An arginine stands out at this site. It lies on a target strand among small and greasy neighbors, and the binder's backbone meets it at several points. The target is the Immunity MXAN-0049 protein domain-containing protein from Stenotrophomonas, and the binder is a small designed protein of 94 residues. Every structure and every binding outcome described here is computed; none is measured in a laboratory.

Target sequence: MIEGQRTRGSYFVLIVETCVDCVGESRSEFGRFERDDPVRPDLAGQYRAFAKLALGGGKVGSWHIFRIGGFGAALIVSGEVKSRLEWAGVTDVIFEQVG

Starting binder sequence: SYYQLRSERDLDGGLLVRVYAPDRRHLRAFLSALRSAPAIRDLKISASASPSDDGWKLSIAVKTKDPESVARELLKIARMPGVQVLISIREASQ

The two are predicted to dock like this:
């Protein structure tokens, strides 16, 4: 199931529930939750921070809109989706190319 | 190519930082640690907080000419309990 979310608009709301385990860890700068986090022990082993996000070659498959497995706050789109959003007039967003 | 989509206004040189936490107290603690950090305390910082699906998010803009050094310090601060942190380095216009 793929749904995404635009910034403010009257035409549609995209909700994205797909998560893909696609981080290229050797090319990324990140940290993970430790197993005994005093506030969020439920997030043990998940990513807690990215200073640089790179995707692993071949790990994405053919997905166009998805969230990062283990870091659902990161919403990823393909270049095709980026182009469609730009043509639809989406503003107040940044498309940051990931490595 | 793939792109991270961020619902933020861009910054001309520096860092955009998004922090998620279960409540505002954890975000305030994060921001306080950020403002106290030696590499960051003298930098121009703007921040705003808003609700998110399962808690709160904090959007921070840090203006700096040395974003890599600041990003490394932020990763240390991101070890604070309960926060998830996404950092984006934004290049200055030429």
């Amino acid at each position: 199931m793929i749904e995404g979310q635009r910034t403010r608009g009257s035409y549609f709301v995209l909700i994205v529930e797909t998560c893909v385990d696609c981080v290229g860890e050797s090319r990324s700068e990140f940290g993970r939750f430790e197993r005994d986090d005093p506030v969020r022990p439920d997030l043990a082993g998940q990513y807690r921070a990215f200073a640089k996000l790179a995707l692993g070659g071949g790990k994405v498959g053919s997905w166009h809109i998805f969230r990062i497995g283990g870091f659902g706050a990161a919403l990823i789109v393909s270049g095709e989706v980026k182009s469609r959003l730009e043509w639809a007039g989406v503003t107040d967003v940044i498309f940051e190319q990931v490595g | 190519s793939y792109y991270q989509l961020r619902s933020e206004r861009d910054l001309d040189g520096g860092l955009l930082v998004r922090v998620y936490a279960p409540d505002r107290r954890h975000l305030r603690a994060f921001l306080s640690a950020l403002r106290s950090a030696p590499a960051i305390r003298d930098l121009k910082i703007s921040a705003s907080a808003s609700p998110s699906d399962d808690g709160w998010k904090l959007s921070i803009a840090v203006k700096t000419k040395d974003p890599e050094s600041v990003a490394r310090e932020l990763l240390k601060i991101a070890r604070m309990p309960g926060v998830q942190v996404l950092i984006s380095i934004r290049e200055a216009s030429q």

The arginine is Arg48 of the target. In the starting design, the backbones of binder residues Ala78, Arg79, Met80 and Val85 all hydrogen-bond to it. Elsewhere, the binder's first strand runs along the target's edge. Tyr2 reaches a greasy pocket formed by target residues Leu55, Val60, Phe66 and Ile76, and Tyr3 lies across Gly79, Lys82 and Phe95. The starting design is the first "current lead", and each mutant is built on the lead of its moment.

I'm planning to introduce Glu8His. Glu8 sits in a binder loop, where its backbone pairs with the backbone of the target's Asp92. What happens to binding?

Prediction: Binding decreases, by a large margin. The model finds no dependable placement for the mutant, so there are no new contacts to read. The old contact is made by backbone, which histidine also has, so the contacts don't explain the loss. The lead is unchanged.

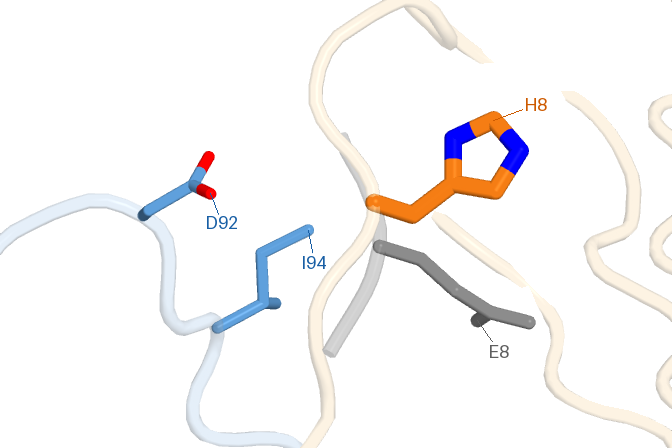
Close-up of Glu8His near the target's Asp92 and Ile94, with the old side chain in gray, the new one in orange and the target's residues in blue. These views use one predicted model apiece and draw its polar contacts as dashes; the discussion ignores those that don't recur across predictions.

I'm tempted to drop Leu75Trp from the panel. Leu75, on the binder's second helix, rests against the target's Ala49 and Ala51. Would dropping it mean missing a better binder?

Prediction: No, drop it; binding declines sharply. Again the model can't settle the mutant on the target. Tryptophan is much bulkier than leucine, and probably too large for a spot matched to two small alanines. Leu75 stays.

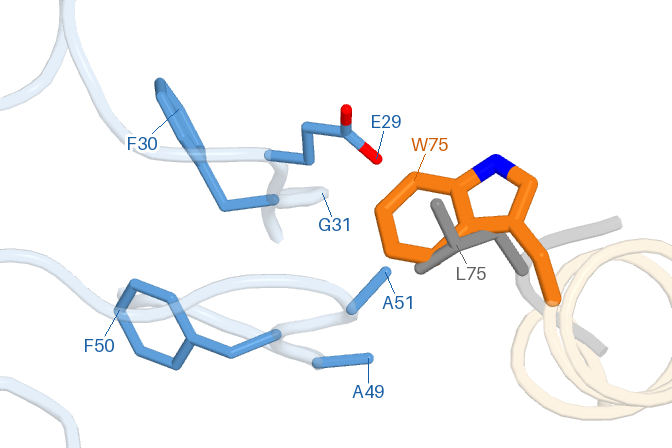
Close-up of Leu75Trp beside the target's Ala49, Ala51 and Glu29.

Do Ser1Gly and Tyr3Ser together improve complementarity at the interface with the target? Ser1 hydrogen-bonds to the target's Gln97 and pairs by backbone with Gly79. Tyr3, on the first strand, pairs by backbone with Val77 and covers Gly79, Lys82, Phe95, Glu96 and Gln97.

Prediction: No, binding worsens, and greatly. No trustworthy pose emerges. Serine is probably too small to cover what the tyrosine ring covers, but the glycine swap arrives with it, so the blame can't be divided. Neither swap is kept.

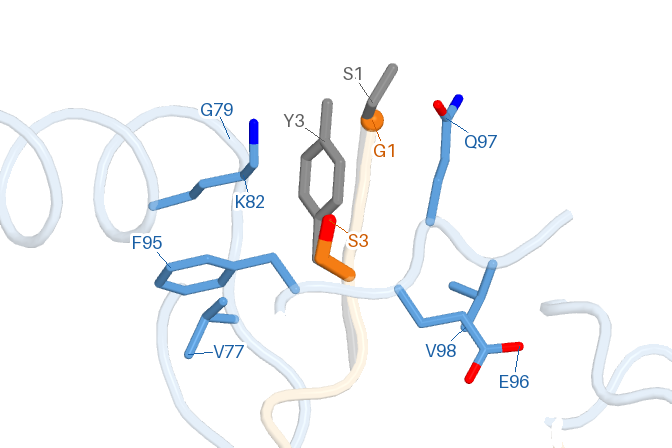
Close-up of Tyr3Ser and Ser1Gly near the target's Val77, Lys82, Phe95 and Gln97.

Pick the right word for the binding of the Tyr2Trp, Glu8Arg, Val85Ala mutant: stronger or weaker? Tyr2 fills the pocket of Leu55, Val60, Phe66 and Ile76, also touches Val77 and Ser78, and hydrogen-bonds to the backbone of Trp63; its own backbone pairs with Val98. Glu8 pairs by backbone with Asp92. Val85 pairs by backbone with Arg48 and Phe50 and leans on Ala49.

Prediction: Weaker, by a wide margin. The mutant's position on the target is too uncertain to interpret. Alanine offers less greasy surface than valine, which may contribute, but three swaps together leave no single culprit. The lead holds.

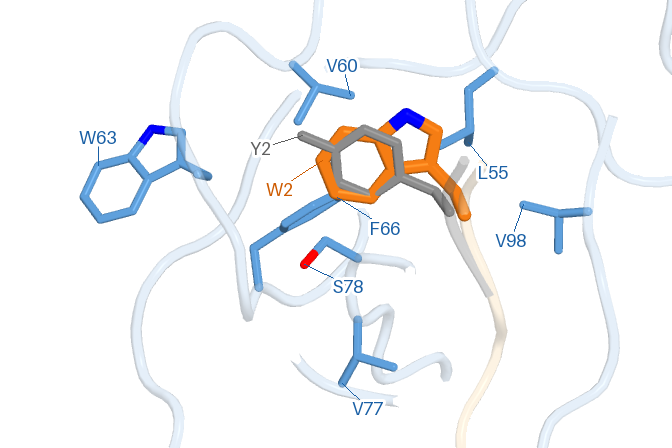
Close-up of Tyr2Trp near the target's Leu55, Val60, Trp63 and Phe66.

Does the pair Glu8Met and Val85Ile give this binder better affinity for the target than the current lead has? Glu8 still offers its backbone to Asp92, and Val85 still pairs with Arg48 and Phe50 while touching Ala49.

Prediction: No, much poorer affinity. The model offers no reliable view of the new side chains. Isoleucine is only slightly larger than valine, and the old contacts don't show why so modest a change, even joined by the loss of a charge at position 8, should cost so much. Both swaps are set aside.

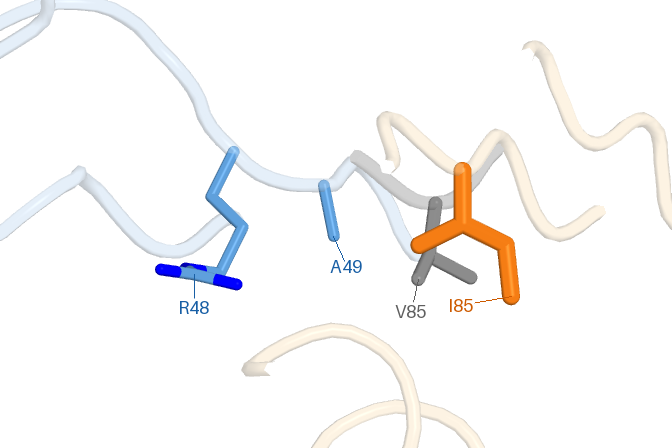
Close-up of Val85Ile near the target's Arg48 and Ala49.

I'm planning to introduce Arg90His. Arg90 sits in a loop near the binder's far end and only grazes the target's Ile94 and Glu96. What happens to binding?

Prediction: Binding decreases, plainly but not drastically. The mutant's contacts can't be read with confidence. Arginine carries a full positive charge near the negative Glu96, while histidine is shorter and mostly neutral, so a weaker attraction is the likely reason. Arg90 remains.

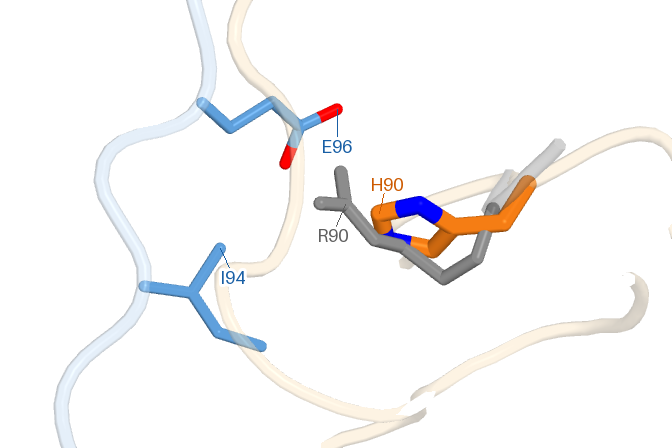
Close-up of Arg90His, laid onto the earlier design's pose, near the target's Ile94 and Glu96.

I'm tempted to drop the Tyr2Pro, Ala71Lys mutant from the panel. Tyr2 is the pocket residue, with its bond to the backbone of Trp63 and its backbone pairing to Val98. Ala71, on the second helix, makes only slight contact with Ala51. Would that mean missing a better binder?

Prediction: Yes, keep it; it binds better. Pro2 retains the pairing with Val98 and touches Leu55, but gives up most of the pocket. Lys71 forms a salt bridge with the target's Glu29 and lies against Ala51. Elsewhere, the binder's Asp53 gains a salt bridge with Arg67, while Gln4 loses its touch on Ile76. The new opposite-charge pairs plausibly help, though the two swaps aren't tested apart. Both are carried forward in the new current lead.

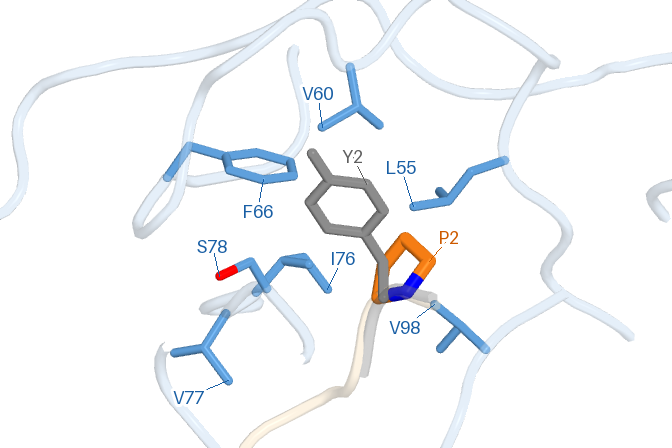
Close-up of Tyr2Pro near the target's Leu55, Val60, Phe66 and Val98.

Does Gly82Glu improve complementarity at the interface with the target? Gly82 sits in a binder loop, brushing the target's Asp37, Val39, Arg40 and Arg48.

Prediction: No, binding worsens severely. The model can't place the mutant convincingly. Glycine has no side chain, so the likeliest trouble is finding room for a long one; the two nearby arginines evidently don't rescue it through their charge. Gly82 stays in the lead.

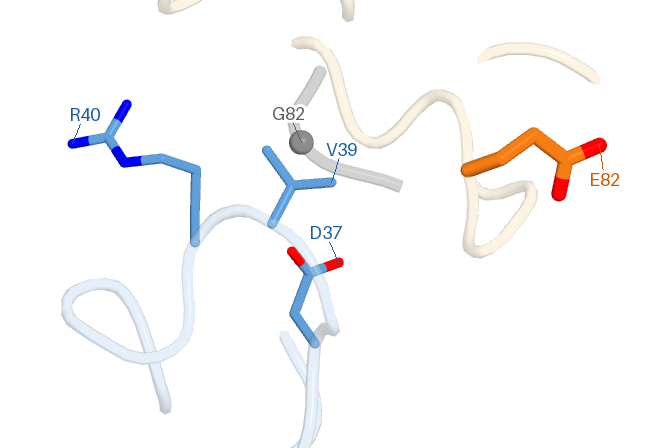
Close-up of Gly82Glu, laid onto the earlier design's pose, near the target's Asp37, Val39 and Arg40.

Pick the right word for the Gln4Thr mutant's binding: stronger or weaker? Gln4, on the first strand, pairs by backbone with the target's Glu96, and its side chain has no notable contact.

Prediction: Neither; about equal. Thr4 keeps the backbone pairing and adds a touch on Ile76, while Glu8 now rests on Ile94. Threonine is small, so its extra greasy contact is probably too slight to matter. With no gain, the swap isn't carried forward.

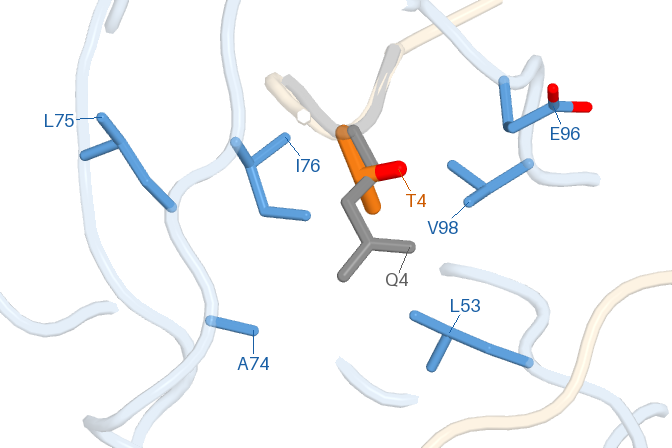
Close-up of Gln4Thr near the target's Ile76, Glu96 and Val98.

Does the pair Met80Lys and Val85Ile give this binder better affinity for the target than the current lead has? Met80, in a loop, hydrogen-bonds to Arg48 through its backbone. Val85 pairs by backbone with Arg48 and Phe50.

Prediction: No, far poorer affinity. No firm pose is available for either new residue. Lysine brings a positive charge close to the positive Arg48, and repulsion may be part of the cost, but the isoleucine can't be cleared. The lead keeps Met80 and Val85.

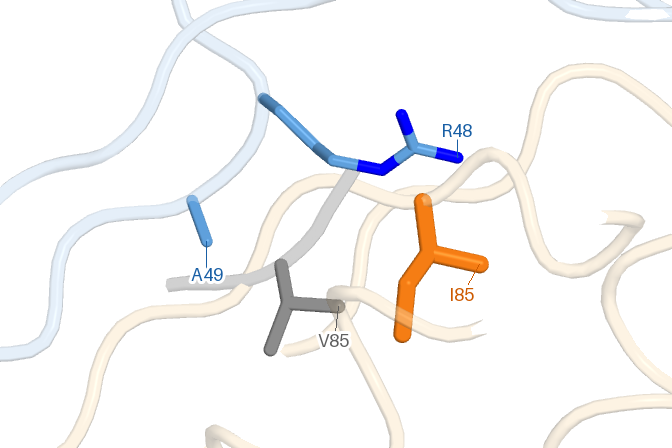
Close-up of Val85Ile, laid onto the earlier design's pose, near the target's Arg48 and Ala49.

I'm planning to introduce Tyr3His, Gln4Phe and Arg9Val together. Tyr3 pairs with Val77 and covers Gly79, Lys82, Phe95, Glu96 and Gln97. Gln4 pairs by backbone with Glu96. Arg9, in a loop, hardly meets Ile94. What happens to binding?

Prediction: Binding increases. The contacts shift by one residue. Phe4 takes over Tyr3's place, with the same backbone pairing to Val77 and the same five neighbors. His3 moves into the pocket of Leu55, Val60, Phe66 and Ile76, touches Ser78, and pairs by backbone with Val98. Val9 still hardly meets Ile94. The likely benefit is that aromatic rings now occupy both places, though the three swaps aren't separated. All three join the new current lead.

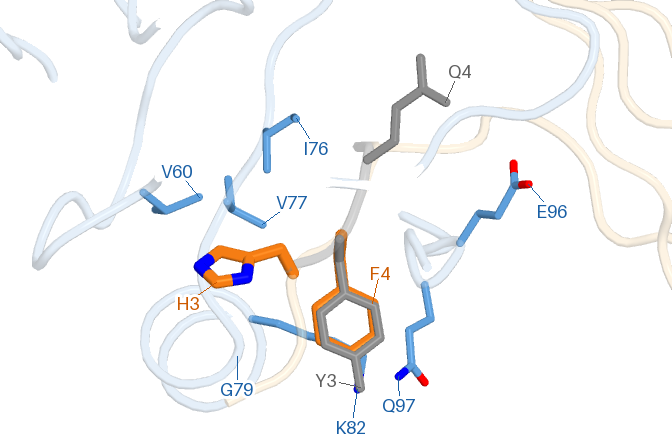
Close-up of Tyr3His and Gln4Phe near the target's Val60, Ile76, Val77 and Lys82.

I'm tempted to drop the Phe4Val, Pro81Ile, Gln84Tyr mutant from the panel. Phe4 covers the patch from Gly79 to Gln97 just described. Pro81 touches Val39. Gln84, on the last strand, lies against Phe33, Leu43 and Phe71 and hydrogen-bonds to the backbone of Tyr47. Would that mean missing a better binder?

Prediction: No, drop it; binding declines steeply. The mutant has no pose worth reading. Valine lacks phenylalanine's ring and much of its surface, so the patch is probably left undercovered, but the other two swaps may share the cost. The lead is unchanged.

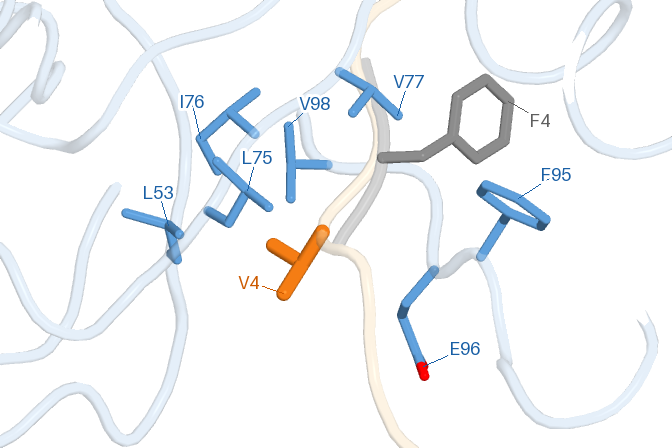
Close-up of Phe4Val near the target's Val77, Phe95 and Glu96.

Do Phe4Gln, Ala39Gly and Ser88Pro together improve complementarity at the interface with the target? Phe4 covers its patch as before. Ala39, in a loop, has no lasting contact with the target. Ser88, on the last strand, hydrogen-bonds to Glu96.

Prediction: No, binding worsens dramatically. Gln4 holds no lasting contact, Gly39 has none either, and Pro88 merely rests against Glu96. The salt bridge from Lys71 to Glu29 also disappears. Polar glutamine is a poor stand-in for a ring over Phe95, which probably matters, though the three swaps come as a set. None is kept.

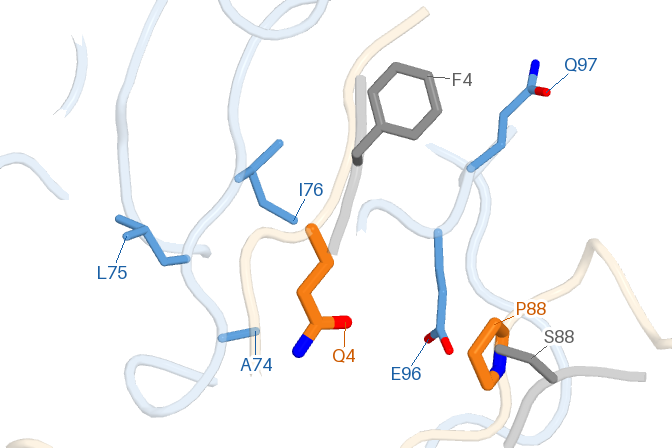
Close-up of Phe4Gln and Ser88Pro, with the old binder laid onto the new pose, near the target's Ile76, Glu96 and Gln97.

Pick the right word for the binding of the Ser7Pro, Glu8His mutant: stronger or weaker? Ser7, on the first strand, pairs by backbone with Ile94 and touches its side chain. Glu8 grazes the same residue.

Prediction: Weaker, and much so. Pro7 loses its hold on Ile94, while His8 and Arg6 now lean on that residue. Proline often disrupts strand pairing, which fits the lost backbone bond. Glu8His also lowers predicted binding by itself in the starting design, so it may share the blame. The lead keeps Ser7 and Glu8.

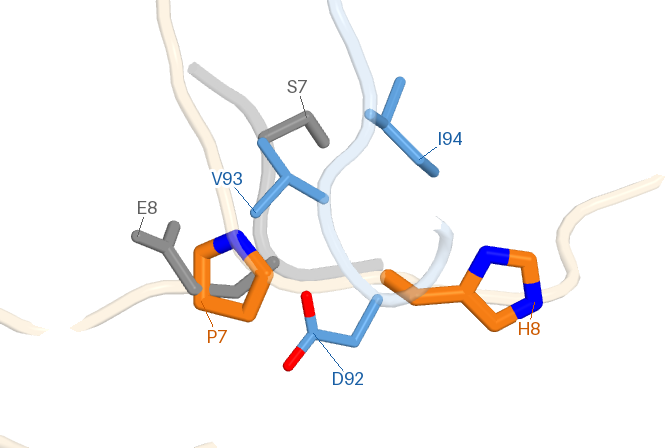
Close-up of Glu8His and Ser7Pro near the target's Asp92, Val93 and Ile94.

Does the pair Pro2Tyr and His3Tyr give this binder better affinity for the target than the current lead has? Pro2 now pairs by backbone with Gly79 and touches Gln97. His3 fills the pocket and pairs with Val98.

Prediction: No, far poorer affinity. The contacts slide back: Tyr2 enters the pocket and regains its bond to the backbone of Trp63, while Tyr3 takes the patch that Phe4 held. Both places are still filled by rings, so the listed contacts don't explain so large a loss. Pro2 and His3 remain.

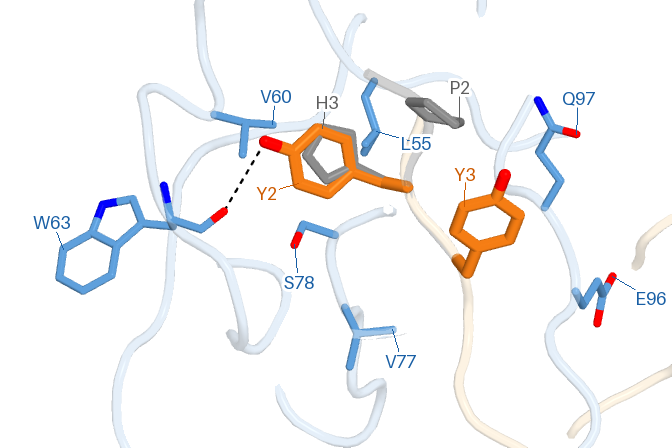
Close-up of His3Tyr and Pro2Tyr near the target's Leu55, Val60, Trp63 and Gln97.

I'm planning to introduce Arg18Trp. Arg18, on the binder's second strand, forms a salt bridge with the target's Glu96. What happens to binding?

Prediction: Binding increases. Trp18 gives up the salt bridge but lies against Glu96, and nearby Leu5, Arg6 and Leu16 gain contacts with Ile76, Phe95 and Glu96 respectively. Tryptophan's broad surface probably more than repays the lost charge pair. This swap stands alone, so the predicted gain belongs to it, and it enters the new current lead.

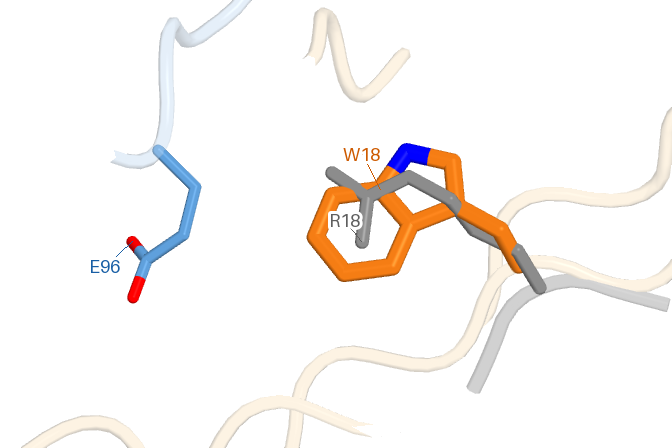
Close-up of Arg18Trp near the target's Glu96.

I'm tempted to drop the His3Ser, Ala78Ser, Gln84Phe mutant from the panel. His3 fills the pocket. Ala78, at the second helix, hydrogen-bonds to Arg48 through its backbone. Gln84 touches Phe33, Leu43 and Phe71 and bonds to the backbone of Tyr47. Would that mean missing a better binder?

Prediction: No, drop it; binding declines heavily. The model doesn't commit to a pose. Serine is probably too small to fill the pocket, and phenylalanine can't replace glutamine's side-chain hydrogen bond, but the set doesn't show which swap costs most. The lead stands.

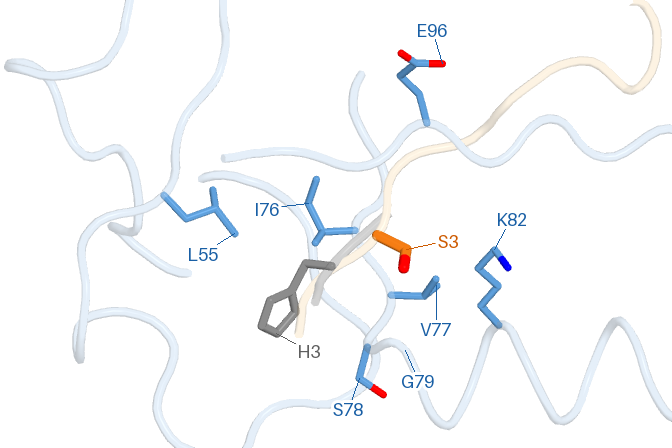
Close-up of His3Ser near the target's Leu55, Ile76, Val77 and Ser78.

The overall best is therefore the lead that carries Tyr2Pro, Tyr3His, Gln4Phe, Arg9Val, Arg18Trp and Ala71Lys. It is predicted to bind far better than the starting design.

Final binder sequence: SPHFLRSEVDLDGGLLVWVYAPDRRHLRAFLSALRSAPAIRDLKISASASPSDDGWKLSIAVKTKDPESVKRELLKIARMPGVQVLISIREASQ

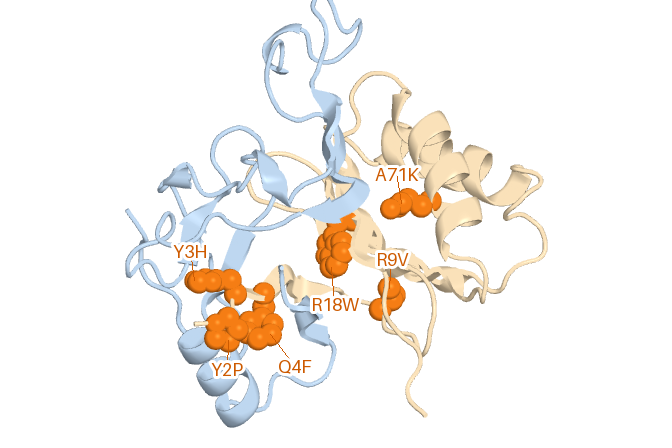
The whole final complex, with the target in pale blue, the binder in pale orange and the side chains that differ from the start shown as orange spheres.

What does this target want from a binder? The predictions favor a first strand with rings in two neighboring places. Position 3 suits a ring that fills the pocket of Leu55, Val60, Phe66 and Ile76; histidine does this in the best design. Position 4 suits phenylalanine over Gly79, Lys82 and Phe95. Smaller or polar replacements there accompany large losses, always alongside other swaps. Glutamine and threonine are about equal at position 4 only while Tyr3 covers that patch. Rings alone aren't enough, since restoring Tyr2 and Tyr3 costs a great deal.

Near Glu96, a broad tryptophan at position 18 is favored on its own evidence. Arg90 is worth keeping: histidine weakens predicted binding in the starting design, and in the final model Arg90 forms a salt bridge with Glu96. Lys71 offers a positive charge to Glu29, though its benefit isn't separated from that of Pro2.

Around Arg48, the predictions favor leaving Ala78, Met80 and Val85 alone, though their swaps are tested only in company. Leu75 should stay modest in size beside Ala49 and Ala51, and Gly82 should stay without a side chain. Gln84 is best kept for its contact with Tyr47's backbone, with the same doubt about combined swaps. Proline at position 7 is best avoided, and Glu8 is best left as it is, even though its contacts don't say why.